# Fitting an antibody to a nucleotidyl transferase domain

A protein surface that mixes charged and oily groups poses an awkward chemical problem. Covering the oily parts is usually favorable, but the charges beside them need to keep their water or find new partners. This site on a bacterial polymerase nucleotidyl transferase domain-containing protein was such a surface, with acidic, basic and hydrophobic side chains spread over helices, strands and loops.

The target sequence: MIDVEKEIQSIADQIIEKYRPEKIILFGSAARGEFTPDSDVDLLIVKKNTPLYGIDRMRELRKLIKRRISADFLVYRPEEMEKRLQMGDPFLRAILAEGKVLYG

The starting antibody Fv: VH: QVQLVQSGAEVKKPGASVKVSCKAFGYTFTNVEIHWVRQAPGQGLEWVGWILMTSGSTRYAQKFQGRVTMTRDTSISTAYMELSRLRSDDTAVYYCARQLKNTVSGADSWGQGTMVTVSS VL: DIQMTQSPSSVSASVGDRVTIACQASQYISRFLNWYQQRPGKAPQLLIYAANRLQSGVPSRFSGSGSGTDFTLTINSLQPEDFATYYCQQSPLFTATFGGGTKLEIK

None of these antibodies was made or assayed, so every structure and every effect on binding is a prediction. Antibody residues carry a VH or VL label and are numbered sequentially along each chain, while residues without a chain label belong to the target. Each variant was built from the running best and compared with it.

Variant 1. VH Val104Ile enlarged a CDR-H3 valine that rested against the target strand at Val101, Leu102 and Tyr103. The mutation was predicted to be harmful, and the starting design stayed the running best. The variant could not be placed reliably on the target, so there were no contacts to explain the cost of one extra carbon.

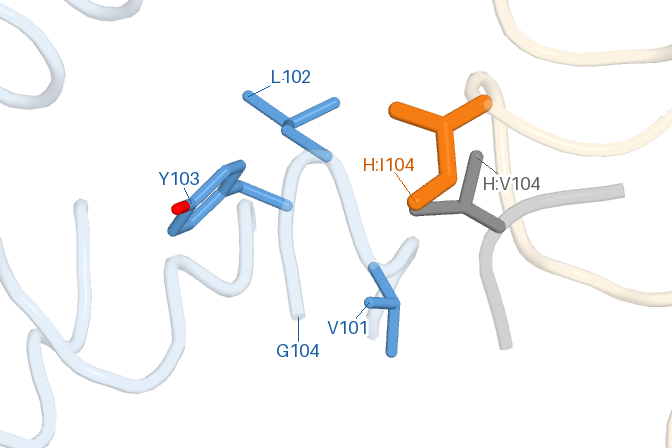
VH Val104Ile overlaid on the earlier pose near target Val101, Leu102 and Tyr103, with the old side chain gray, the new one orange and target residues blue. These views use one predicted model apiece and draw its polar contacts as dashes; the description keeps to bonds found in a majority of the models.

Variant 2. In CDR-L1, VL Phe32Met replaced a ring lying against target Gln9 with a flexible, nonpolar chain. It came out behind in the prediction and was dropped. Its binding geometry was uncertain, leaving the cause open.

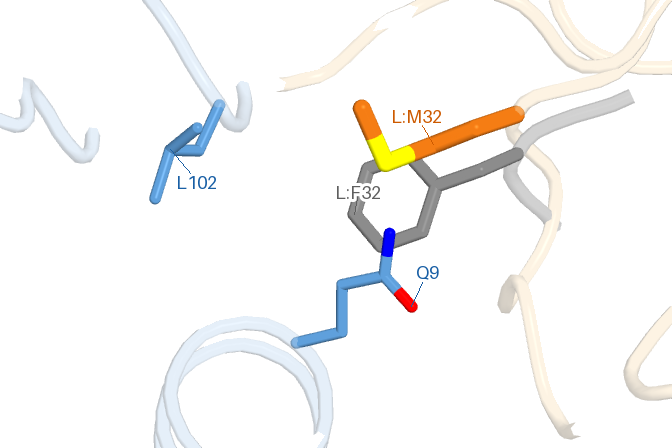
VL Phe32Met beside target Gln9 and Leu102.

Variant 3. VL Phe32Lys exchanged the same ring on Gln9 for a flexible chain with a positive tip. This was predicted to be helpful, and the variant became the running best. The lysine still leaned on Gln9, while VL Tyr28 lost its packing against target Asp13 and VL Arg31 lost its salt bridge to that residue. These contacts did not explain the gain, although a positive charge may have suited the acidic helix nearby in a way that methionine could not.

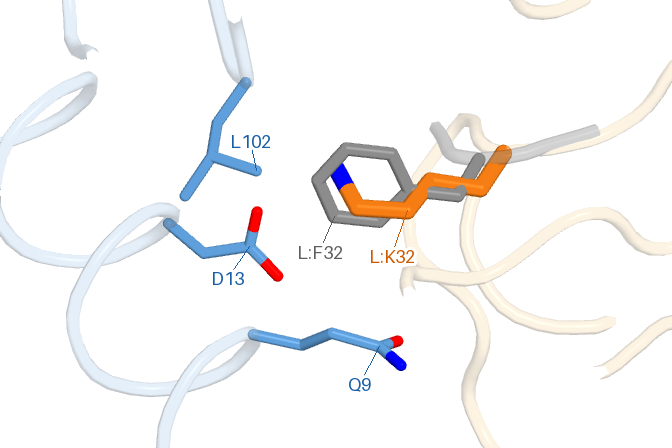
VL Phe32Lys with target Gln9, Asp13 and Leu102.

Variant 4. VH Ser55Ala, VH Gln99Lys, VH Leu100Asp and VH Lys101Leu came together. The old serine and leucine had no lasting target contact, and the glutamine only grazed target Lys100. VH Lys101 lay against Lys100, hydrogen-bonded to the backbones of Ala31 and Glu98, and paired its own backbone with that of target Val101. The combination came out ahead in the prediction, and all four mutations were carried forward. VH Leu101 gave up the bonds to Ala31 and Glu98 but kept the other contacts, VH Ala55 met Arg32, and the two new charged residues found no steady target partner. Elsewhere, salt bridges formed from VH Arg59 to Glu5 and from VL Lys32 to Asp13, as VL Ser30 lost its hydrogen bond to Asp13. The new packing and charge pairs may have outweighed the losses, but no single mutation could be credited.

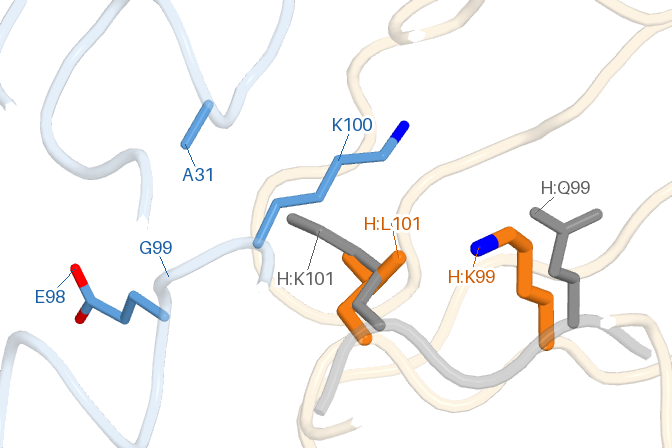
VH Lys101Leu and VH Gln99Lys near target Ala31, Glu98, Gly99 and Lys100.

Variant 5. VH Ser57His put a ring in place of a CDR-H2 serine that, in the running best, hydrogen-bonded to the backbone of target Arg32. The change was predicted to be damaging and was not kept. Histidine preserved that bond, pressed against Arg32 and Glu34, and hydrogen-bonded to Glu34. However, VH Leu52 left Arg32, and the salt bridge between VL Lys32 and Asp13 disappeared. Making room for the ring may have cost more across the interface than it gained locally.

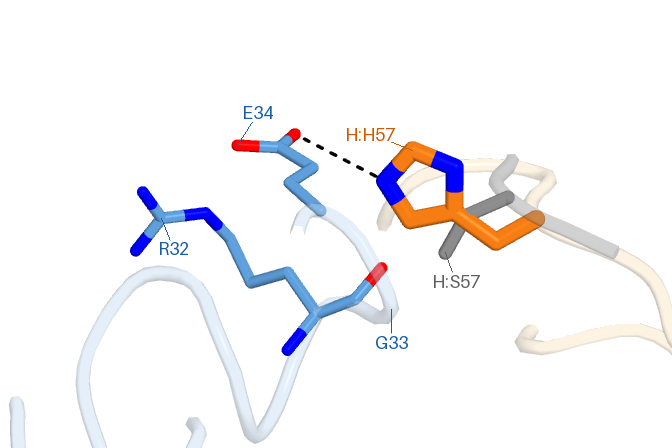
VH Ser57His beside target Arg32, Gly33 and Glu34.

Variant 6. This variant combined VH Asn31Lys, VH Leu101His, VL Lys32Val and VL Leu93His. VH Asn31 had touched Ala97 and Glu98 and bonded to the backbones of Ala97 and Gly99, while VH Leu101 held target Lys100 and Val101. VL Lys32 had paired with Asp13, and VL Leu93 had covered Ile8, Gln9 and Leu102, with a backbone hydrogen bond to Lys100. The set was predicted to be very harmful and was discarded. No dependable bound arrangement emerged, perhaps because several attachment points were disturbed at once.

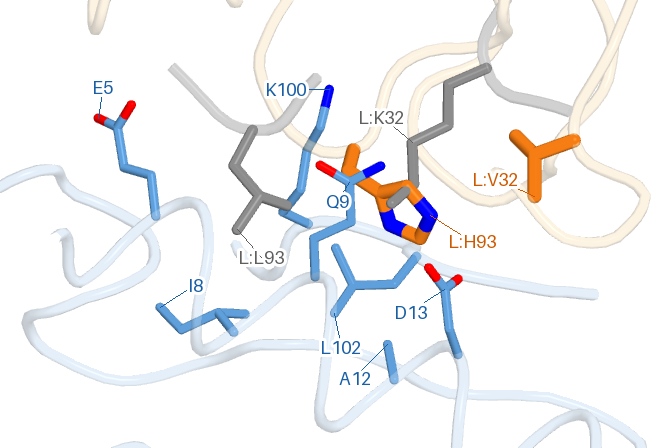
VL Leu93His and VL Lys32Val with target Ile8, Gln9, Asp13, Lys100 and Leu102.

Variant 7. VH Ser105Val and VH Gly106Pro altered two CDR-H3 residues that made no sustained contact with the target. The pair was predicted to be advantageous and entered the running best. Neither new residue engaged the target, and neighboring VH Val104 lost touch with Leu102, so the contacts offered no explanation. Proline and valine allow fewer backbone shapes than glycine and serine, and together they may have steadied the loop.

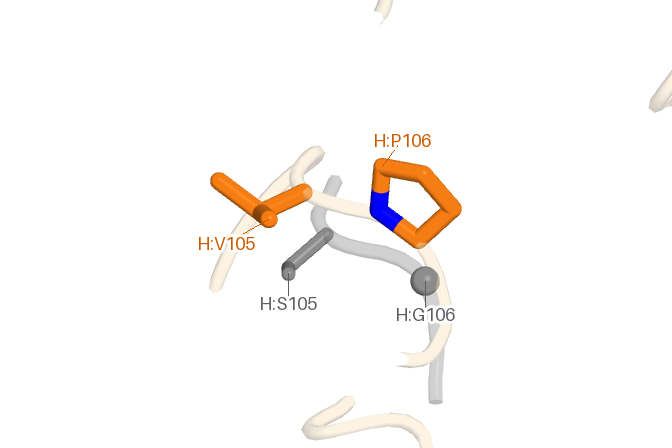
VH Ser105Val and VH Gly106Pro, with no target residue near enough to be drawn.

Variant 8. The mutations were VH Asn31Asp, VH Glu33Arg, VH Leu101Phe and VL Phe94Tyr. The asparagine had held the target stretch from Ala97 to Gly99, the glutamate had formed a salt bridge with Lys100, and the leucine had engaged Lys100 and Val101. VL Phe94 had nestled among Glu5, Ile8, Leu26 and Phe35. In the prediction this variant came out far behind, and the running best stood. No trustworthy complex was obtained. Reversing the charge opposite Lys100 was a plausible cause, but its effect could not be separated from the others.

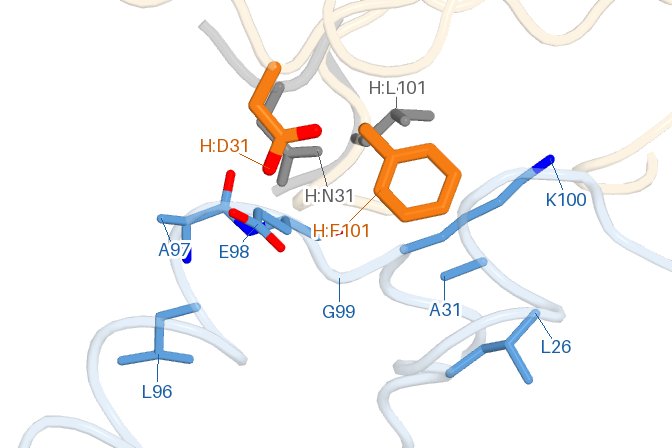
VH Asn31Asp and VH Leu101Phe overlaid on the earlier pose, near target Ala97, Glu98, Gly99 and Lys100.

Variant 9. VL Leu93Tyr changed the CDR-L3 leucine that covered Ile8, Gln9 and Leu102 and made a backbone hydrogen bond to Lys100. Predicted to be helpful, it was carried forward. Tyrosine let go of Ile8, kept the other contacts, and reached along the helix to Ala12 and Asp13, hydrogen-bonding to the latter. VH Arg59 also settled against Glu5, while VH Val104 lost target Val101. The ring probably suited this mixed patch because it could cover nonpolar surface while offering a hydroxyl to the acid at its edge.

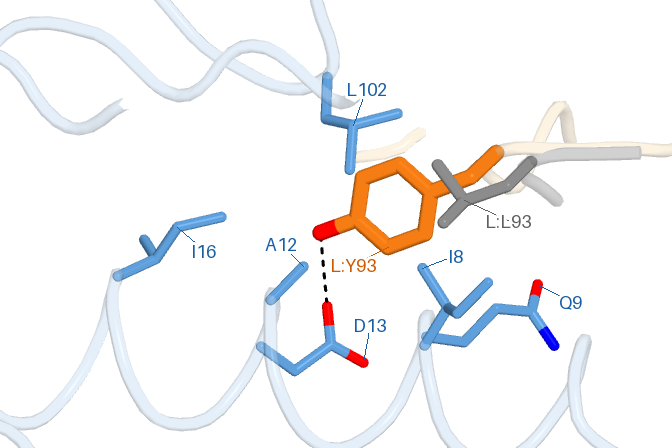
VL Leu93Tyr with target Ile8, Gln9, Ala12, Asp13 and Leu102.

Variant 10. Next door, VL Phe94Tyr added a hydroxyl to the ring then surrounded by Glu5, Ile8, Gln9, Leu26 and Phe35. It was predicted to be highly damaging, and phenylalanine stayed. The tyrosine gained a hydrogen bond to the backbone of Ala30 but lost Gln9 and Leu26. VL Tyr93 shifted toward Ile8 and parted from Asp13. This largely hydrophobic pocket apparently could not accept the hydroxyl without displacing both rings.

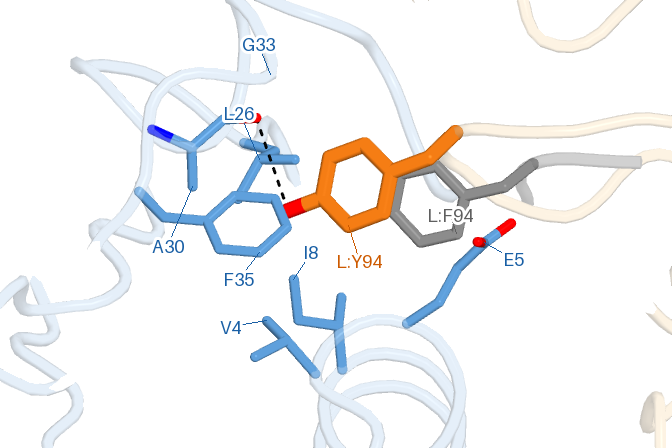
VL Phe94Tyr among target Glu5, Ile8, Leu26, Ala30 and Phe35.

Variant 11. VH Ser57Asp placed a negative charge where serine bonded to the backbone of Arg32. The variant came out far behind in the prediction and was set aside. Aspartate rested against Arg32 with neither the hydrogen bond nor a salt bridge, and VL Tyr93 lost its packing on Asp13. A carboxylate cannot donate a hydrogen bond as serine can, and nearby Glu34 may also have repelled it.

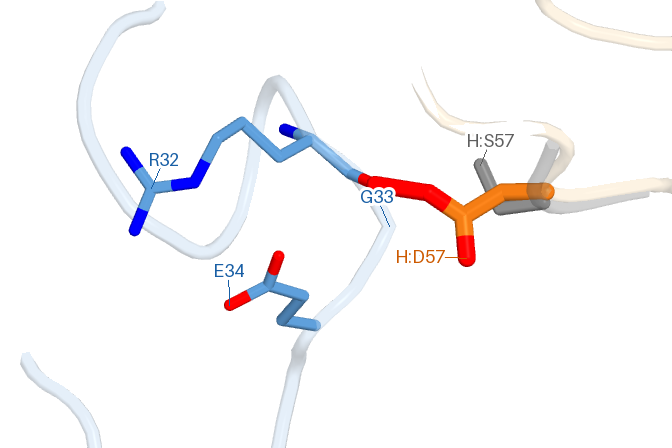
VH Ser57Asp near target Arg32, Gly33 and Glu34.

Variant 12. VH Ala55Ser, VH Leu101Pro and VH Val104Leu were joined by VL Pro92Leu. Beforehand, the alanine touched Arg32, the leucine held Lys100 and Val101, the valine met Tyr103, and the VL proline brushed Gln9. Together the mutations were predicted to be very harmful, and none was retained. VH Ser55 only skimmed Arg32, VH Pro101 and VL Leu92 kept their predecessors' contacts, and VH Leu104 spread over target Val101, Tyr103 and Gly104. VH Asn31 traded Ala97 and Gly99 for a bond to the Glu98 backbone, while VH Asn102 and VL Lys32 also gained bonds to target backbone. The loops may have settled less favorably, but the contacts did not account for so large a loss.

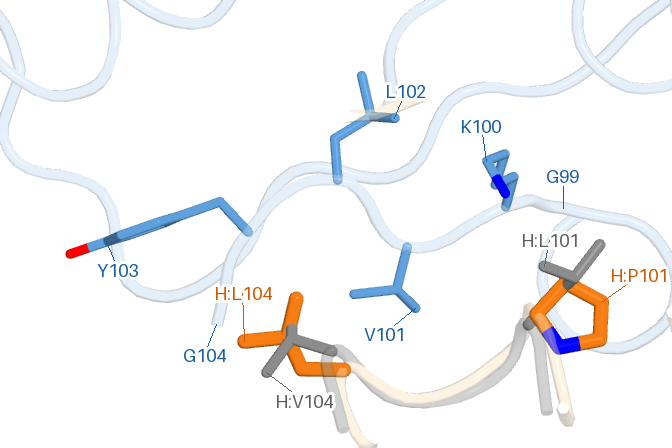
VH Val104Leu and VH Leu101Pro along target residues Gly99 to Gly104.

Variant 13. VL Thr95Arg introduced a long, basic side chain where threonine had scarcely reached Glu5. It was predicted to be harmless but brought no clear gain, so the running best was unchanged. The arginine formed a salt bridge with Glu5, while VH Arg59 moved its packing from Glu5 to Phe35. Because Glu5 already had a positive partner in VH Arg59, a second one may have added little.

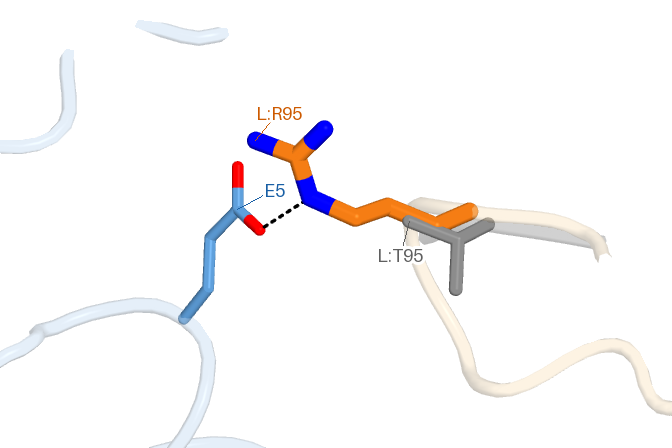
VL Thr95Arg beside target Glu5.

Variant 14. VL Phe94Val put a short, branched side chain in place of the ring contacting Glu5, Ile8, Gln9, Leu26 and Phe35. This mutation was predicted to be severely damaging and was rejected. Valine reached only Glu5, and VL Tyr93 exchanged its packing on Asp13 for Ile8. Taken with the tyrosine result, this suggested that the pocket favored a side chain both long enough to fill it and nonpolar at its tip.

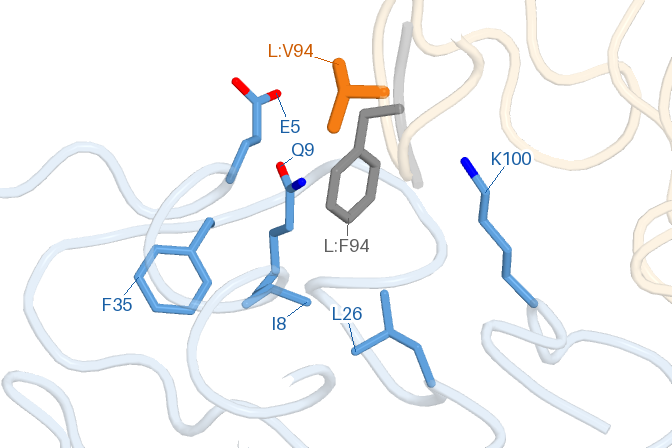
VL Phe94Val among target Glu5, Ile8, Gln9, Leu26 and Phe35.

Variant 15. VH Ser57Ile swapped the serine bonded to the Arg32 backbone for a branched hydrocarbon. It came out behind in the prediction, so serine remained. Isoleucine lay against Gly33 without the hydrogen bond, and VH Leu52 lost Arg32, as it had with histidine. The position seemed to prefer a small hydrogen-bond donor.

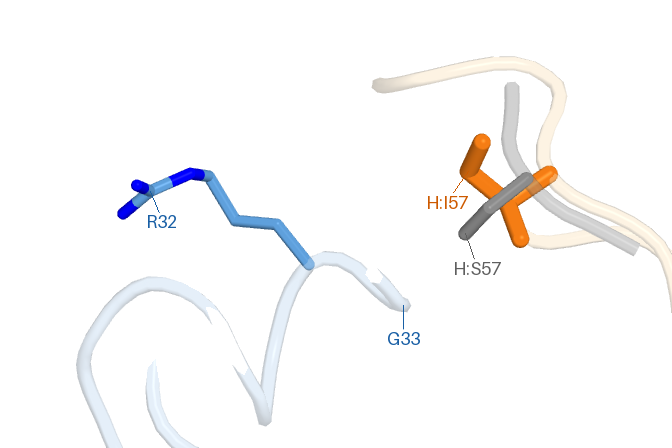
VH Ser57Ile next to target Arg32 and Gly33.

Variant 16. VH Leu101Pro and VH Val105Ser were combined with VL Lys32Asn and VL Tyr93Leu. The VH leucine had held Lys100 and Val101, and the valine had no regular target partner. The VL lysine and tyrosine had both engaged Asp13, with the tyrosine also touching Gln9, Ala12, Lys100 and Leu102. The prediction put this variant far behind, and it went no further. VH Pro101 kept the backbone bond but lost Lys100, and VH Ser105 stayed off the target. VL Asn32 bonded to Gln9, VL Leu93 lay on Glu5, Ile8 and Leu102, and VL Phe94 lost Ile8 and Leu26. Although VL Ser30 regained its bond to Asp13, that probably could not offset the acid's two lost partners and the less well filled pocket.

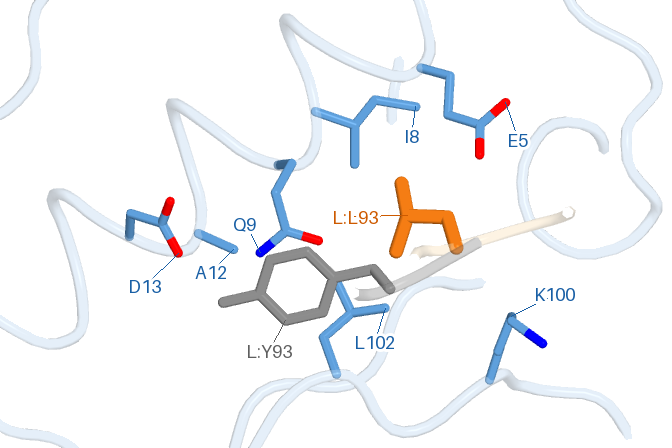
VL Tyr93Leu with target Glu5, Ile8, Gln9, Ala12, Asp13 and Leu102.

Variant 17. This variant carried VH Asn102Thr, VH Val104Ala, VL Tyr93Leu and VL Phe94Tyr. The asparagine had lightly touched Leu96, Gly99 and Val101, and the valine had rested on Tyr103. VL Tyr93 had spanned Gln9, Ala12, Asp13 and Leu102, while VL Phe94 occupied the pocket around Ile8, Leu26 and Phe35. The combination was predicted to be strongly harmful and was not adopted. The two VH positions changed their contacts little. VL Leu93 moved onto Ile8 and Leu26, VL Tyr94 turned toward Ala30 and Gly33, and VH Arg59 lost its salt bridge with Glu5. Rearrangement of CDR-L3 was a likely contributor despite several new hydrogen bonds, since VL Phe94Tyr alone had been predicted to do great harm.

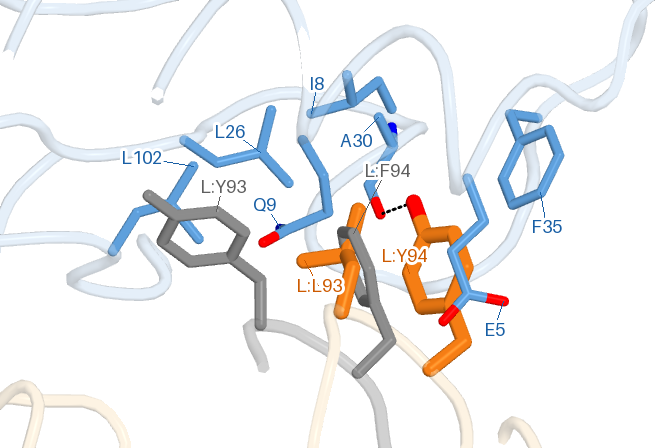
VL Tyr93Leu and VL Phe94Tyr with target Glu5, Ile8, Leu26, Ala30 and Phe35.

The best design overall was variant 9, which came out far ahead of the start in the prediction and had a confidently modelled interface. It carried Ser55Ala, Gln99Lys, Leu100Asp, Lys101Leu, Ser105Val and Gly106Pro in VH, and Phe32Lys and Leu93Tyr in VL.

Its sequence: VH: QVQLVQSGAEVKKPGASVKVSCKAFGYTFTNVEIHWVRQAPGQGLEWVGWILMTAGSTRYAQKFQGRVTMTRDTSISTAYMELSRLRSDDTAVYYCARKDLNTVVPADSWGQGTMVTVSS VL: DIQMTQSPSSVSASVGDRVTIACQASQYISRKLNWYQQRPGKAPQLLIYAANRLQSGVPSRFSGSGSGTDFTLTINSLQPEDFATYYCQQSPYFTATFGGGTKLEIK

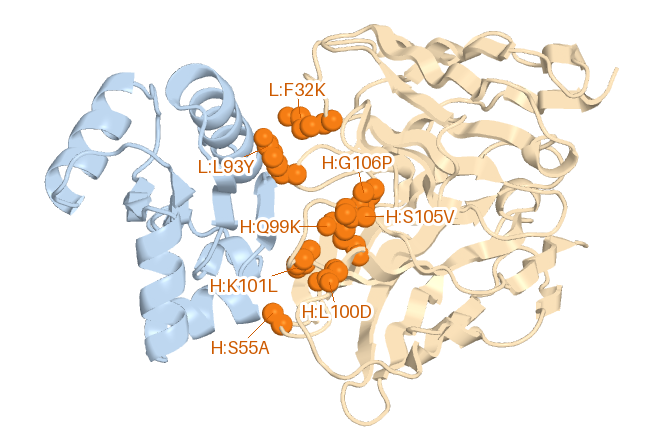
The whole final complex, with the target pale blue, the antibody pale orange and the side chains that differ from the start as orange spheres.

Against this target, the predictions favored two neighboring aromatic residues with different jobs. Phenylalanine at VL 94 filled the pocket around Ile8, Leu26 and Phe35, while tyrosine at VL 93 covered the helix and bonded to Asp13. Around them, the modelled interface matched charges, with VL Lys32 on Asp13, VH Arg59 on Glu5 and VH Glu33 on Lys100. At Arg32, a small serine at VH 57 was preferred for bonding to the backbone, alongside nonpolar contacts from VH Leu52 and VH Ala55. VH Asn31 and VH Leu101 hydrogen-bonded to the backbone between Ala97 and Val101, and VH Val104 met Tyr103, perhaps supported by the valine and proline that followed it.

The predictions argued against shrinking VL Phe94 or giving it a hydroxyl, placing bulk or negative charge at VH 57, and using isoleucine at VH 104 or methionine at VL 32. They also disfavored the combinations that replaced several established contacts at once. An added hydrogen bond or salt bridge was no guarantee of better predicted binding, especially when existing contacts were lost along the way.